# A minibinder against a helical face of a Streptomyces nucleotidyltransferase

The surface that the binder covers on this Streptomyces nucleotidyltransferase is largely helical. One helix presents alanines and a tyrosine among charged side chains, while neighboring helices and loops complete the site. The binder is a 76-residue minibinder that meets this surface with its strands and loops. All structures and effects on binding described here are computed predictions, not measurements.

Target sequence: MVVDFATGHTVEVLPAWNRKGGGLLVPNTHDGGSWQHVDHRAEIAYVADSDAHTNGNTRNLIRMMKAWQKHCSVPIKSLVLELRSVTFLSTWDRSAESTTFYDWMVRDFFAELVGKANSWHTIPGTSEKKQYGDAWLSKAQSAHRRAVKACEYELANKDLDAALEWQKIFGSQYEL

Starting binder sequence: MIELLPFIGKEEFSEDVLKLVEALESGKITFEEAMKKAKEIAKKDKNISLIKFPKSFVILEDGFNPILIVRKRDNN

The predicted pose of the binder on its target:
């Protein structure tokens, strides 16, 4: 598999459903507004179902975002990048199209990610809310600006300048 | 066959989503009936939205956080 899970290991088959206090679906520790999940099978399925629908673009986006996370030392959890990539592609116009639109995909992903800083959601069945935090926001804003600039260079036929901006986001995984 | 893959515990679902889950667990409704009911929930609860994949649908809260996948599992 191209994408490693946040823990770096393969997930074994677990019961599809467990009740609180009796199994693996008990909500885990929440990191002061960081969302935590209980069942790796749901995460695996979410990525896999999306990736089949997008002709492999979902896993590629996740891989690119993990390269950004590593190269720029972004304090964002890998799971957040996975979940946001799937959700972003569920509504993006070109989600199943060829790699020729990856420059736009990355640019638009960062635009959406910036808009999600300090976002909330209500835990179903409760009044509690979780936050994504904003420790990563300045680095997402920088990545968005670089992606916008890279797209502008491409439009102006300045391909080397565009490639250098992409390398600032992704590091050596982006080849010139 | 229908597979339920939750991201959160059952007690954390809204009343409407929990009723849907209970109907699915009891075998009272089909996958297609469950999707129709999920669409009705999403229309009346602005905090609930859906993603449809070819053999599954995903319930999300607040437009972007998945809470449950409902998968259709067919025989060969």
């Amino acid at each position: 598999m191209v994408v490693d899970f946040a823990t770096g290991h393969t997930v074994e088959v677990l019961p599809a459903w467990n009740r609180k206090g009796g199994g693996l679906l008990v909500p885990n520790t929440h990191d002061g507004g960081s969302w935590q999940h209980v069942d790796h099978r749901a995460e695996i399925a979410y990525v896999a179902d999306s990736d089949a629908h997008t002709n492999g673009n979902t896993r590629n986006l996740i891989r690119m975002m993990k390269a950004w996370q590593k190269h720029c030392s972004v304090p964002i959890k890998s799971l957040v990048l996975e979940l946001r990539s799937v959700t972003f592609l569920s509504t993006w116009d070109r989600s199943a199209e060829s790699t020729t639109f990856y420059d736009w995909m990355v640019r638009d992903f960062f635009a959406e990610l910036v808009g999600k800083a300090n976002s909330w959601h209500t835990i179903p069945g409760t009044s509690e809310k979780k936050q994504y935090g904003d420790a990563w926001l300045s680095k997402a804003q920088s990545a968005h600006r670089r992606a916008v600039k890279a797209c502008e260079y491409e439009l102006a036929n300045k391909d080397l300048d565009a490639a250098l901006e992409w390398q600032k986001i992704f590091g050596s995984q982006y080849e010139l | 066959m229908i597979e339920l893959l939750p991201f959160i515990g059952k007690e954390e679902f809204s009343e409407d989503v929990l009723k849907l889950v209970e109907a699915l667990e009891s075998g009272k409704i089909t996958f297609e009936e469950a999707m129709k009911k999920a669409k009705e929930i999403a229309k009346k609860d602005k905090n609930i939205s859906l993603i449809k994949f070819p053999k599954s649908f995903v319930i999300l809260e607040d437009g972007f956080n998945p809470i449950l996948i409902v998968r259709k599992r067919d025989n060969n």

In the starting model, binder Phe7, Ile51, Val58, Pro66 and Ile69 gather around target Tyr46. Along the same target helix, Arg41 and Ala42 meet binder Leu5, Asp49 pairs with binder Ser56 and Arg71, and His53 lies against binder Phe53 and Pro54. Each design is made from, and compared with, the best sequence so far, called the template.

## Strands and loops along the Tyr46 helix

With V58L+L68I, the modelled complex seems much more loosely bound. Binder Val58, in the third strand, rests against target Tyr46, whereas binder Leu68, in the fourth, has no stable contact with the target. The mutant cannot be placed reliably, so its contacts are unknown. Leucine is longer than valine and less inclined to form a strand, and it may crowd the tyrosine, although either mutation could be responsible. The starting sequence remains the template.

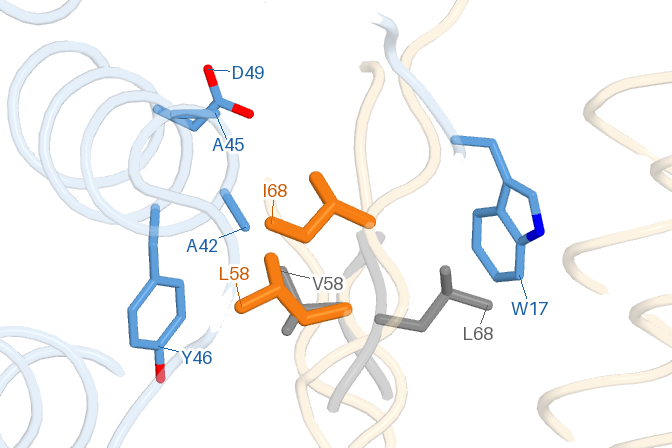
V58L+L68I is overlaid on the template pose near target Ala42, Ala45, Tyr46 and Asp49, with old side chains in gray, new ones in orange and target residues in blue. Dashes in these pictures mark polar contacts in a single prediction; the text follows the consensus of the predictions, so the two can differ.

Under E12K+F53A, the interface is predicted to become far weaker. Binder Glu12 only grazes the target loop from Ile123 to Thr126, but binder Phe53, in the second strand, covers target Asp49, Ser50 and His53. No dependable bound arrangement emerges for this design, and it is set aside. Loss of the aromatic ring is the likelier cause, since alanine cannot span that patch, though the charge reversal may contribute.

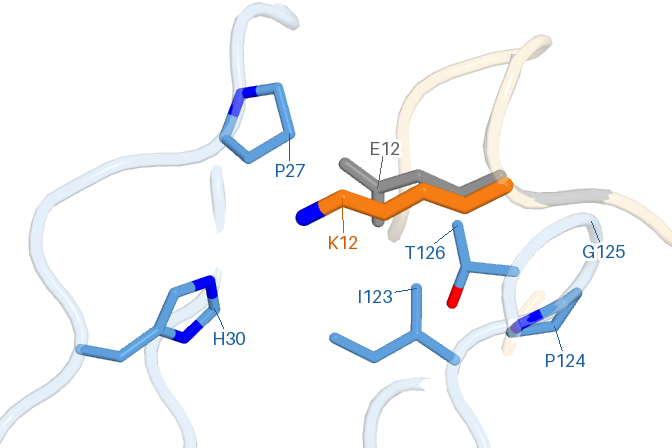
E12K is overlaid on the template pose, with target Ile123, Pro124, Gly125 and Thr126.

Carrying K36E+F53Y, the design is expected to be a much stronger binder than the template, and it replaces it. Binder position 36, in the second helix, has no lasting target contact as either lysine or glutamate. Binder Tyr53 covers target Asp49, Ser50 and His53 as the phenylalanine does, while the binder shifts and its Asn65 loses a hydrogen bond to target Tyr132. A ring bearing a hydroxyl may suit this polar patch better, but no new hydrogen bond appears, and this design alone cannot apportion the gain.

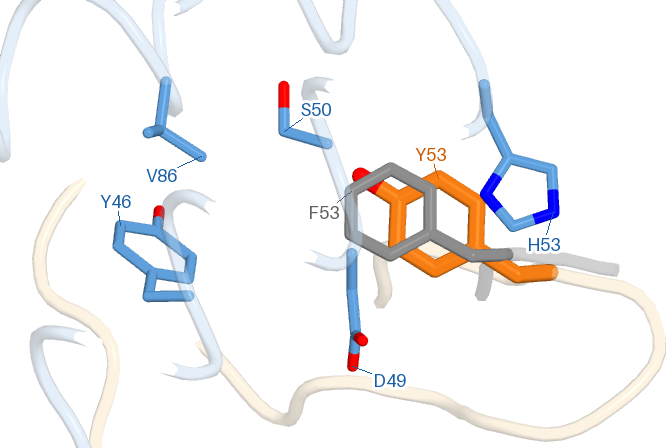
F53Y is shown with target Tyr46, Asp49, Ser50, His53 and Val86.

The computed effect of R71N on binding is strongly unfavorable. Binder Arg71 extends from the fourth strand, lies across target Ala45 and forms a salt bridge with target Asp49. With asparagine there, the model finds no convincing placement for the binder. The short, neutral amide presumably supplies neither the reach nor the charge that suits the aspartate, and the arginine stays.

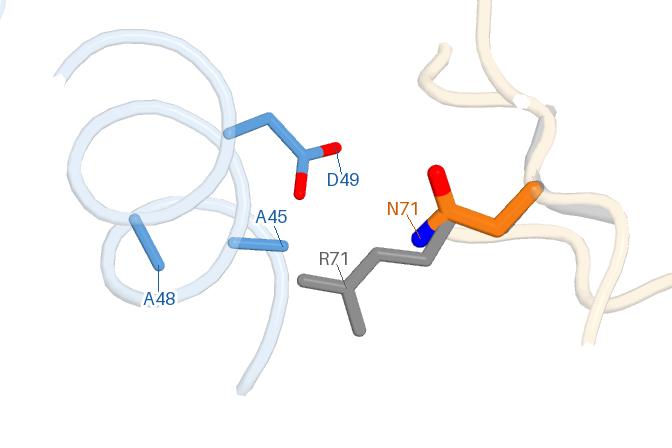
R71N is overlaid on the template pose, with target Ala45, Ala48 and Asp49.

P6G+F7E is predicted to be a severe impairment on this target, and neither mutation is kept. In the template, binder Pro6 touches target Trp35, and binder Phe7, in the loop after the first strand, sits against target Ala42, Glu43 and Tyr46. The mutant's position on the target is unresolved. Glycine may loosen a backbone that proline restrains, while glutamate would replace a hydrophobic ring with a negative charge beside target Glu43.

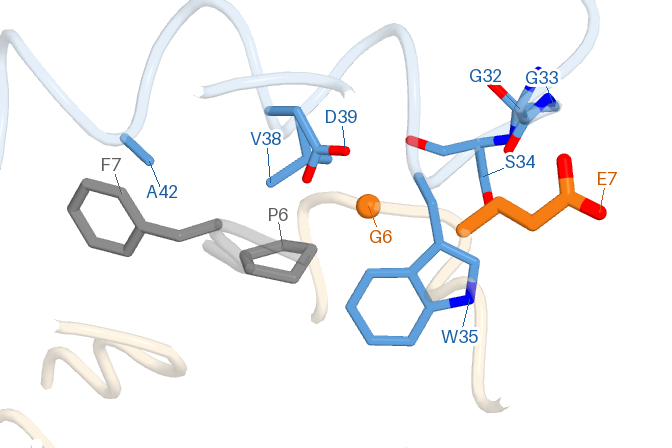
P6G+F7E is overlaid on the template pose, with target Trp35, Val38, Asp39 and Ala42.

As for I8Y+Y53Q, the design ends up binding far worse in the prediction. Binder Ile8 is a loop residue touching target Thr122, and binder Tyr53 lies over target Asp49, Ser50 and His53. The mutant docks too uncertainly to show what replaces these contacts. Glutamine offers polarity without a flat ring, so the result fits a need for an aromatic residue there, although added bulk at binder position 8 could also hurt. The template is unchanged.

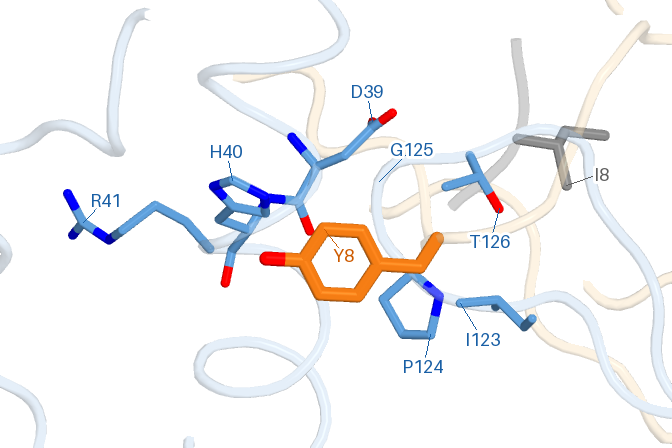
I8Y is overlaid on the template pose, with target Asp39 to Arg41 and Ile123 to Thr126.

## The rim of the interface and positions beyond it

With P54L+F64W, the predicted complex seems much less tightly bound, and the pair is dropped. Binder Pro54 leans on target His53. Binder Phe64, in the fourth strand, contacts target Arg84 and Ser119 and makes a backbone hydrogen bond to target Thr87. The mutant has no well-defined binding mode. Leucine may relax the loop that proline shapes, or tryptophan may be too large for its site.

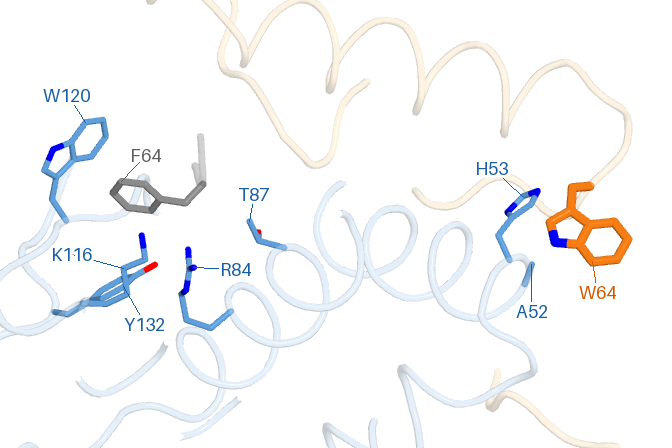
F64W is overlaid on the template pose, with target Arg84, Thr87, Lys116, Trp120 and Tyr132.

Under K37R, the interface is expected to become stronger, and this design becomes the template. Binder position 37 lies in the second helix, and neither lysine nor arginine makes a persistent contact with the target there. The positive charge is conserved and the binder shifts on the target, but direct contacts do not explain the gain.

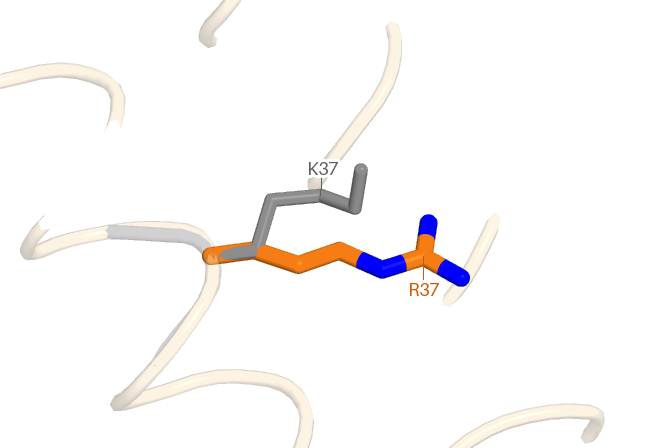
K37R is shown with the earlier binder overlaid on the new pose and no target residue near enough to draw.

Carrying K52E, the design is predicted to be a far weaker binder than the template. Binder Lys52 has no regular target partner, although it sits in the second strand between the contacting residues Ile51 and Tyr53. The glutamate variant cannot be positioned with confidence. Charge reversal might disturb the sheet or the binder's overall electrostatics, but the contacts offer no explanation. Lysine is retained.

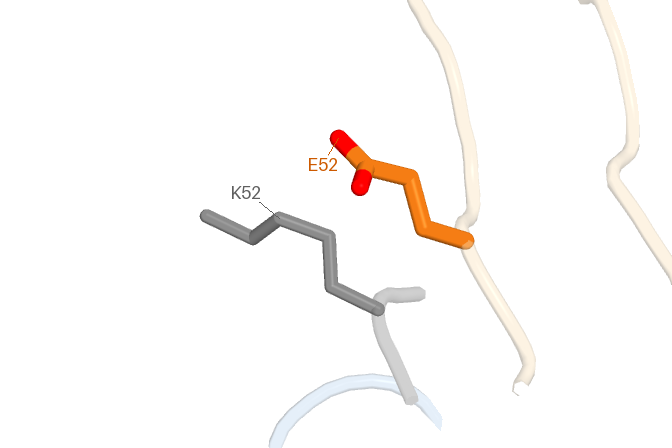
K52E is shown with no target residue near enough to draw.

## The His53 patch and the Trp35 edge of the target

The modelled effect of Y53F on binding is strongly unfavorable. Either ring covers target Asp49, Ser50 and His53, yet the binder moves when the hydroxyl is removed. Its Pro6 and Lys10 now meet target Trp17, its Asn65 meets target His121, and its Phe64 leaves target Lys116. This single reversion shows that the predictions prefer tyrosine in this template, and suggests that tyrosine contributes to the K36E+F53Y gain. The hydroxyl may help seat the binder on the polar patch, and binder Tyr53 stays.

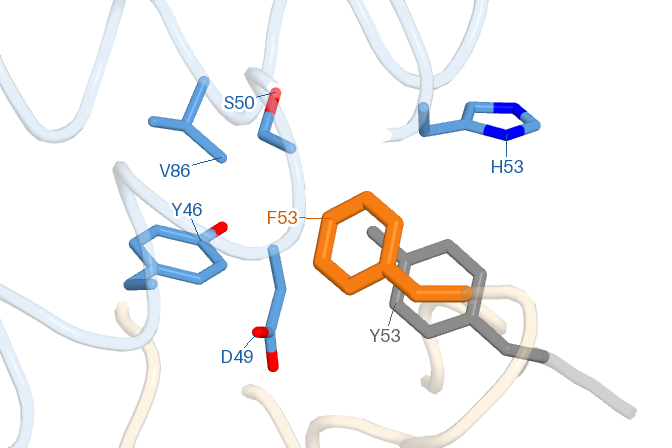
Y53F is shown with target Tyr46, Asp49, Ser50, His53 and Val86.

P6M+K10R amounts to a large predicted impairment. In the template, binder Pro6 and Lys10 both lie against target Trp35, and the proline also has a backbone hydrogen bond with target His37. After mutation, binder Met6 merely brushes target Ala42, and binder Arg10 has no settled partner. In the shifted pose, binder Asn65 gains contact with target His121 and a hydrogen bond to the backbone of target Thr122, while binder Phe64 and Arg71 part from target Lys116 and Ala45, respectively. The new contacts apparently fail to offset the losses, and the template stands.

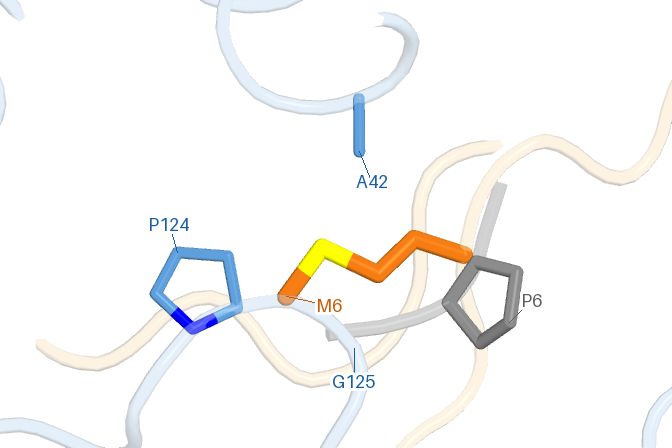
P6M is shown with target Ala42, Pro124 and Gly125, with the earlier binder overlaid on the new pose.

## The fourth strand and its preceding loop

As for F64G+I69L, the design ends up binding better in the model and becomes the template. Binder position 64 gives up ring contact with target Lys116 and, as glycine, forms a backbone hydrogen bond to target Thr87. As the pose shifts, binder Gly63 gains a backbone hydrogen bond to target Arg84. Binder Leu69 keeps the isoleucine's contacts with target Ala45 and Tyr46 but not with Ala42. Removing the ring may let the main chain approach the target helix more closely, although neither mutation is tested alone.

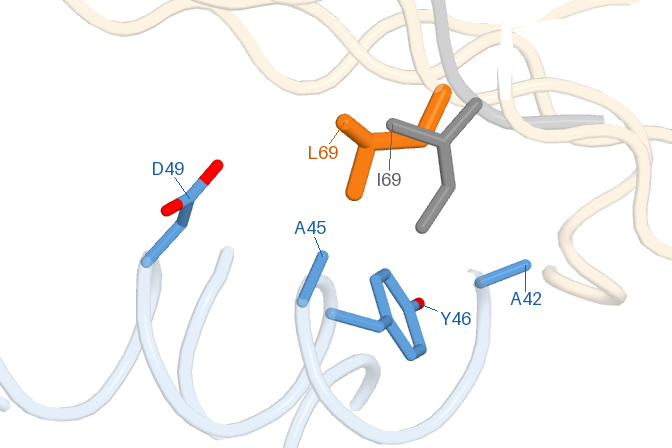
I69L is shown with target Ala42, Ala45, Tyr46 and Asp49.

With G63E+P66Q, the computed complex seems far more loosely bound. The mutations fall on binder Gly63, whose backbone bonds to target Arg84, and binder Pro66, which sits against target Tyr46. Although glutamate could in principle pair with the arginine, no trustworthy pose results. The loop may need a conformation that glycine adopts easily, and a flexible, polar glutamine may cover the tyrosine poorly. Neither mutation is carried forward.

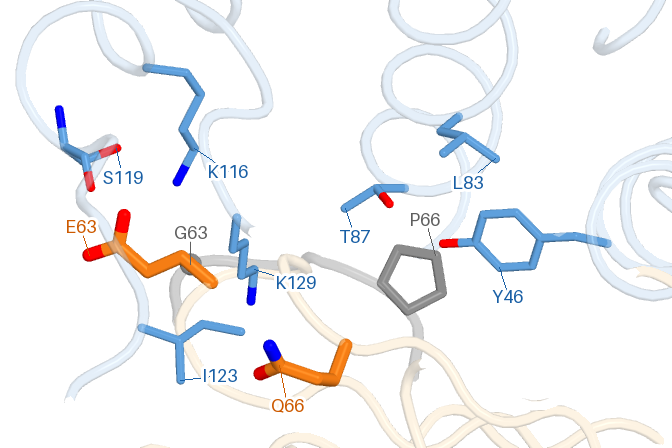
G63E+P66Q is overlaid on the template pose, with target Tyr46, Leu83, Thr87 and Lys116.

## The first strand and its following loop

Under L4Q+F7Y, the interface is predicted to become much weaker, so the template is kept. Binder Leu4 only skims target Arg19 and Gly22, whereas binder Phe7 nestles against target Ala42, Glu43 and Tyr46. The mutant's placement is too uncertain to assign contacts. The added hydroxyl may lack room or a partner at this site, although glutamine could also unsettle the binder's first strand.

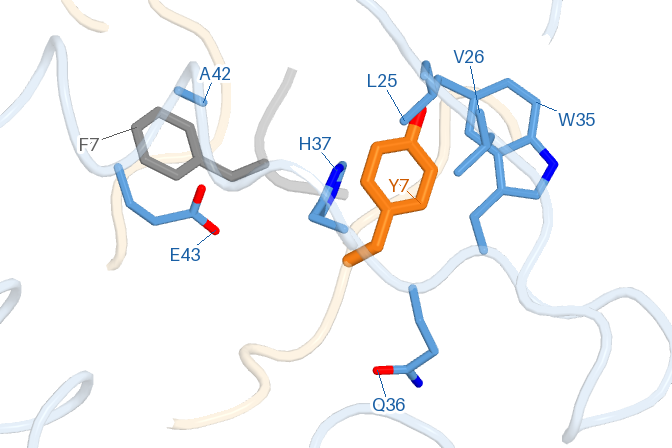
F7Y is overlaid on the template pose, with target Trp35, His37, Ala42 and Glu43.

Carrying L5V, the design is expected to be a weaker binder than the template. Binder Leu5 reaches target Arg41 and Ala42, but the shorter valine reaches only the alanine. As the binder shifts, its Pro6 meets target Trp35, its Glu12 meets target Ser127, and its Asn65 hydrogen-bonds to the backbone of target Trp120. Meanwhile, binder Phe7 loses target Glu43 and binder Leu69 loses target Tyr46. Peripheral contacts thus seem a poor exchange for packing along the central helix, and leucine stays.

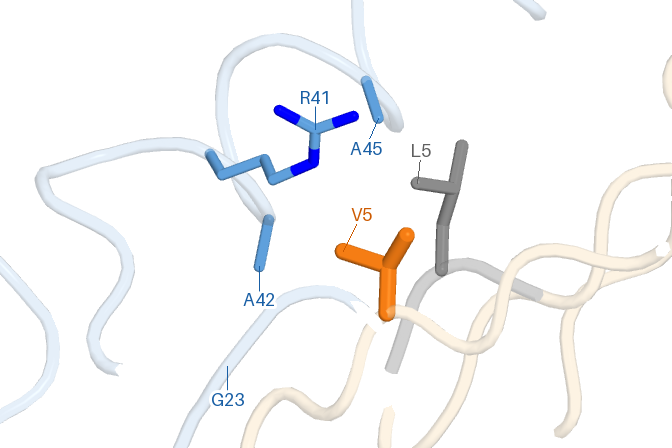
L5V is shown with target Gly23, Arg41, Ala42 and Ala45.

The predicted effect of F7M on binding is strongly unfavorable. Binder Phe7 spans target Ala42, Glu43 and Tyr46, whereas methionine, in a shifted pose, retains only the alanine contact. Because this mutation is made alone, it suggests that hydrophobicity is insufficient here and that a broad, rigid ring is needed to bridge adjacent turns of the helix. Phenylalanine is retained.

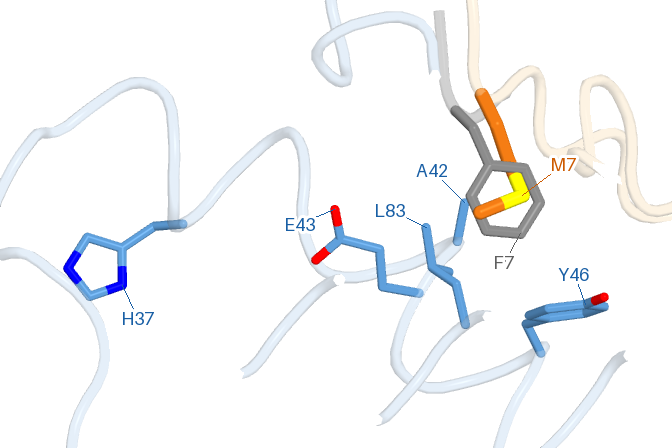
F7M is shown with target His37, Ala42, Glu43, Tyr46 and Leu83.

I8V+S26Y is computed to be a major impairment and is not adopted. Neither binder position 8, in the loop, nor position 26, in the first helix, holds a consistent target contact in the template or the mutant. The binder moves, bringing its Pro6 against target Trp35 and its Glu25 into a backbone hydrogen bond with target Arg19. These contacts do not account for the loss, which might arise within the binder's own fold.

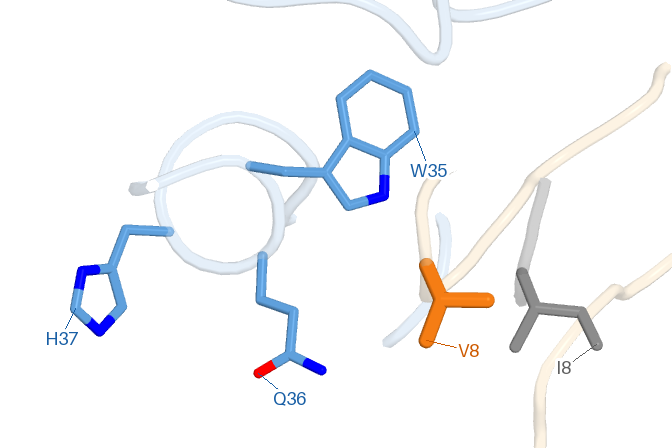
I8V is shown with target Trp35, Gln36 and His37.

## The interface as a whole

The best design overall is the one produced by F64G+I69L. It differs from the starting sequence by K36E+K37R+F53Y+F64G+I69L and is predicted to bind far better, with a confidently modelled interface.

Final binder sequence: MIELLPFIGKEEFSEDVLKLVEALESGKITFEEAMERAKEIAKKDKNISLIKYPKSFVILEDGGNPILLVRKRDNN

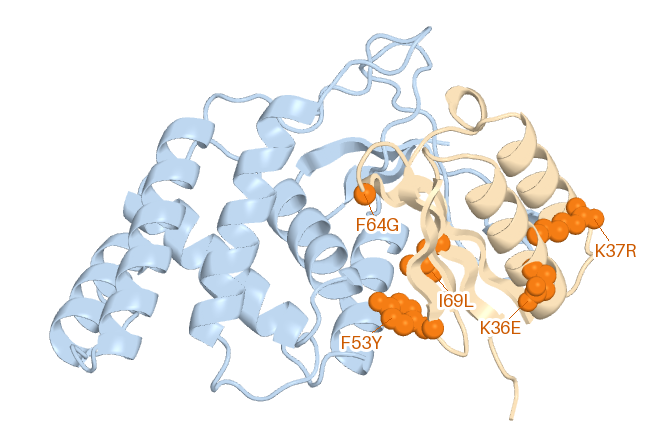
The whole final complex is shown with the target in pale blue, the binder in pale orange and side chains that differ from the start as orange spheres.

The predictions favor a close-fitting nonpolar cluster around target Tyr46, formed by binder Phe7, Ile51, Val58, Pro66 and Leu69, with binder Leu5 extending the cover to target Arg41 and Ala42. Single mutations support phenylalanine over methionine at binder position 7 and leucine over valine at position 5. Around target Asp49 and His53, they favor tyrosine over phenylalanine at binder position 53 and a long, positive arginine at position 71. Binder Ser56 hydrogen-bonds to the aspartate, and binder Pro54 rests on the histidine.

Beside target Arg84 and Thr87, the favored design uses backbone hydrogen bonds from binder Gly63 and Gly64, though the evidence for these glycines comes from paired mutations. Away from the interface, the predictions prefer binder Arg37 and Lys52 for reasons the contacts do not reveal. They argue against removing the rings at binder positions 7 and 53, shortening binder Leu5, giving up the salt bridge to target Asp49, reversing the charge at binder position 52, or trading packing on the central helix for contacts with the surrounding loops.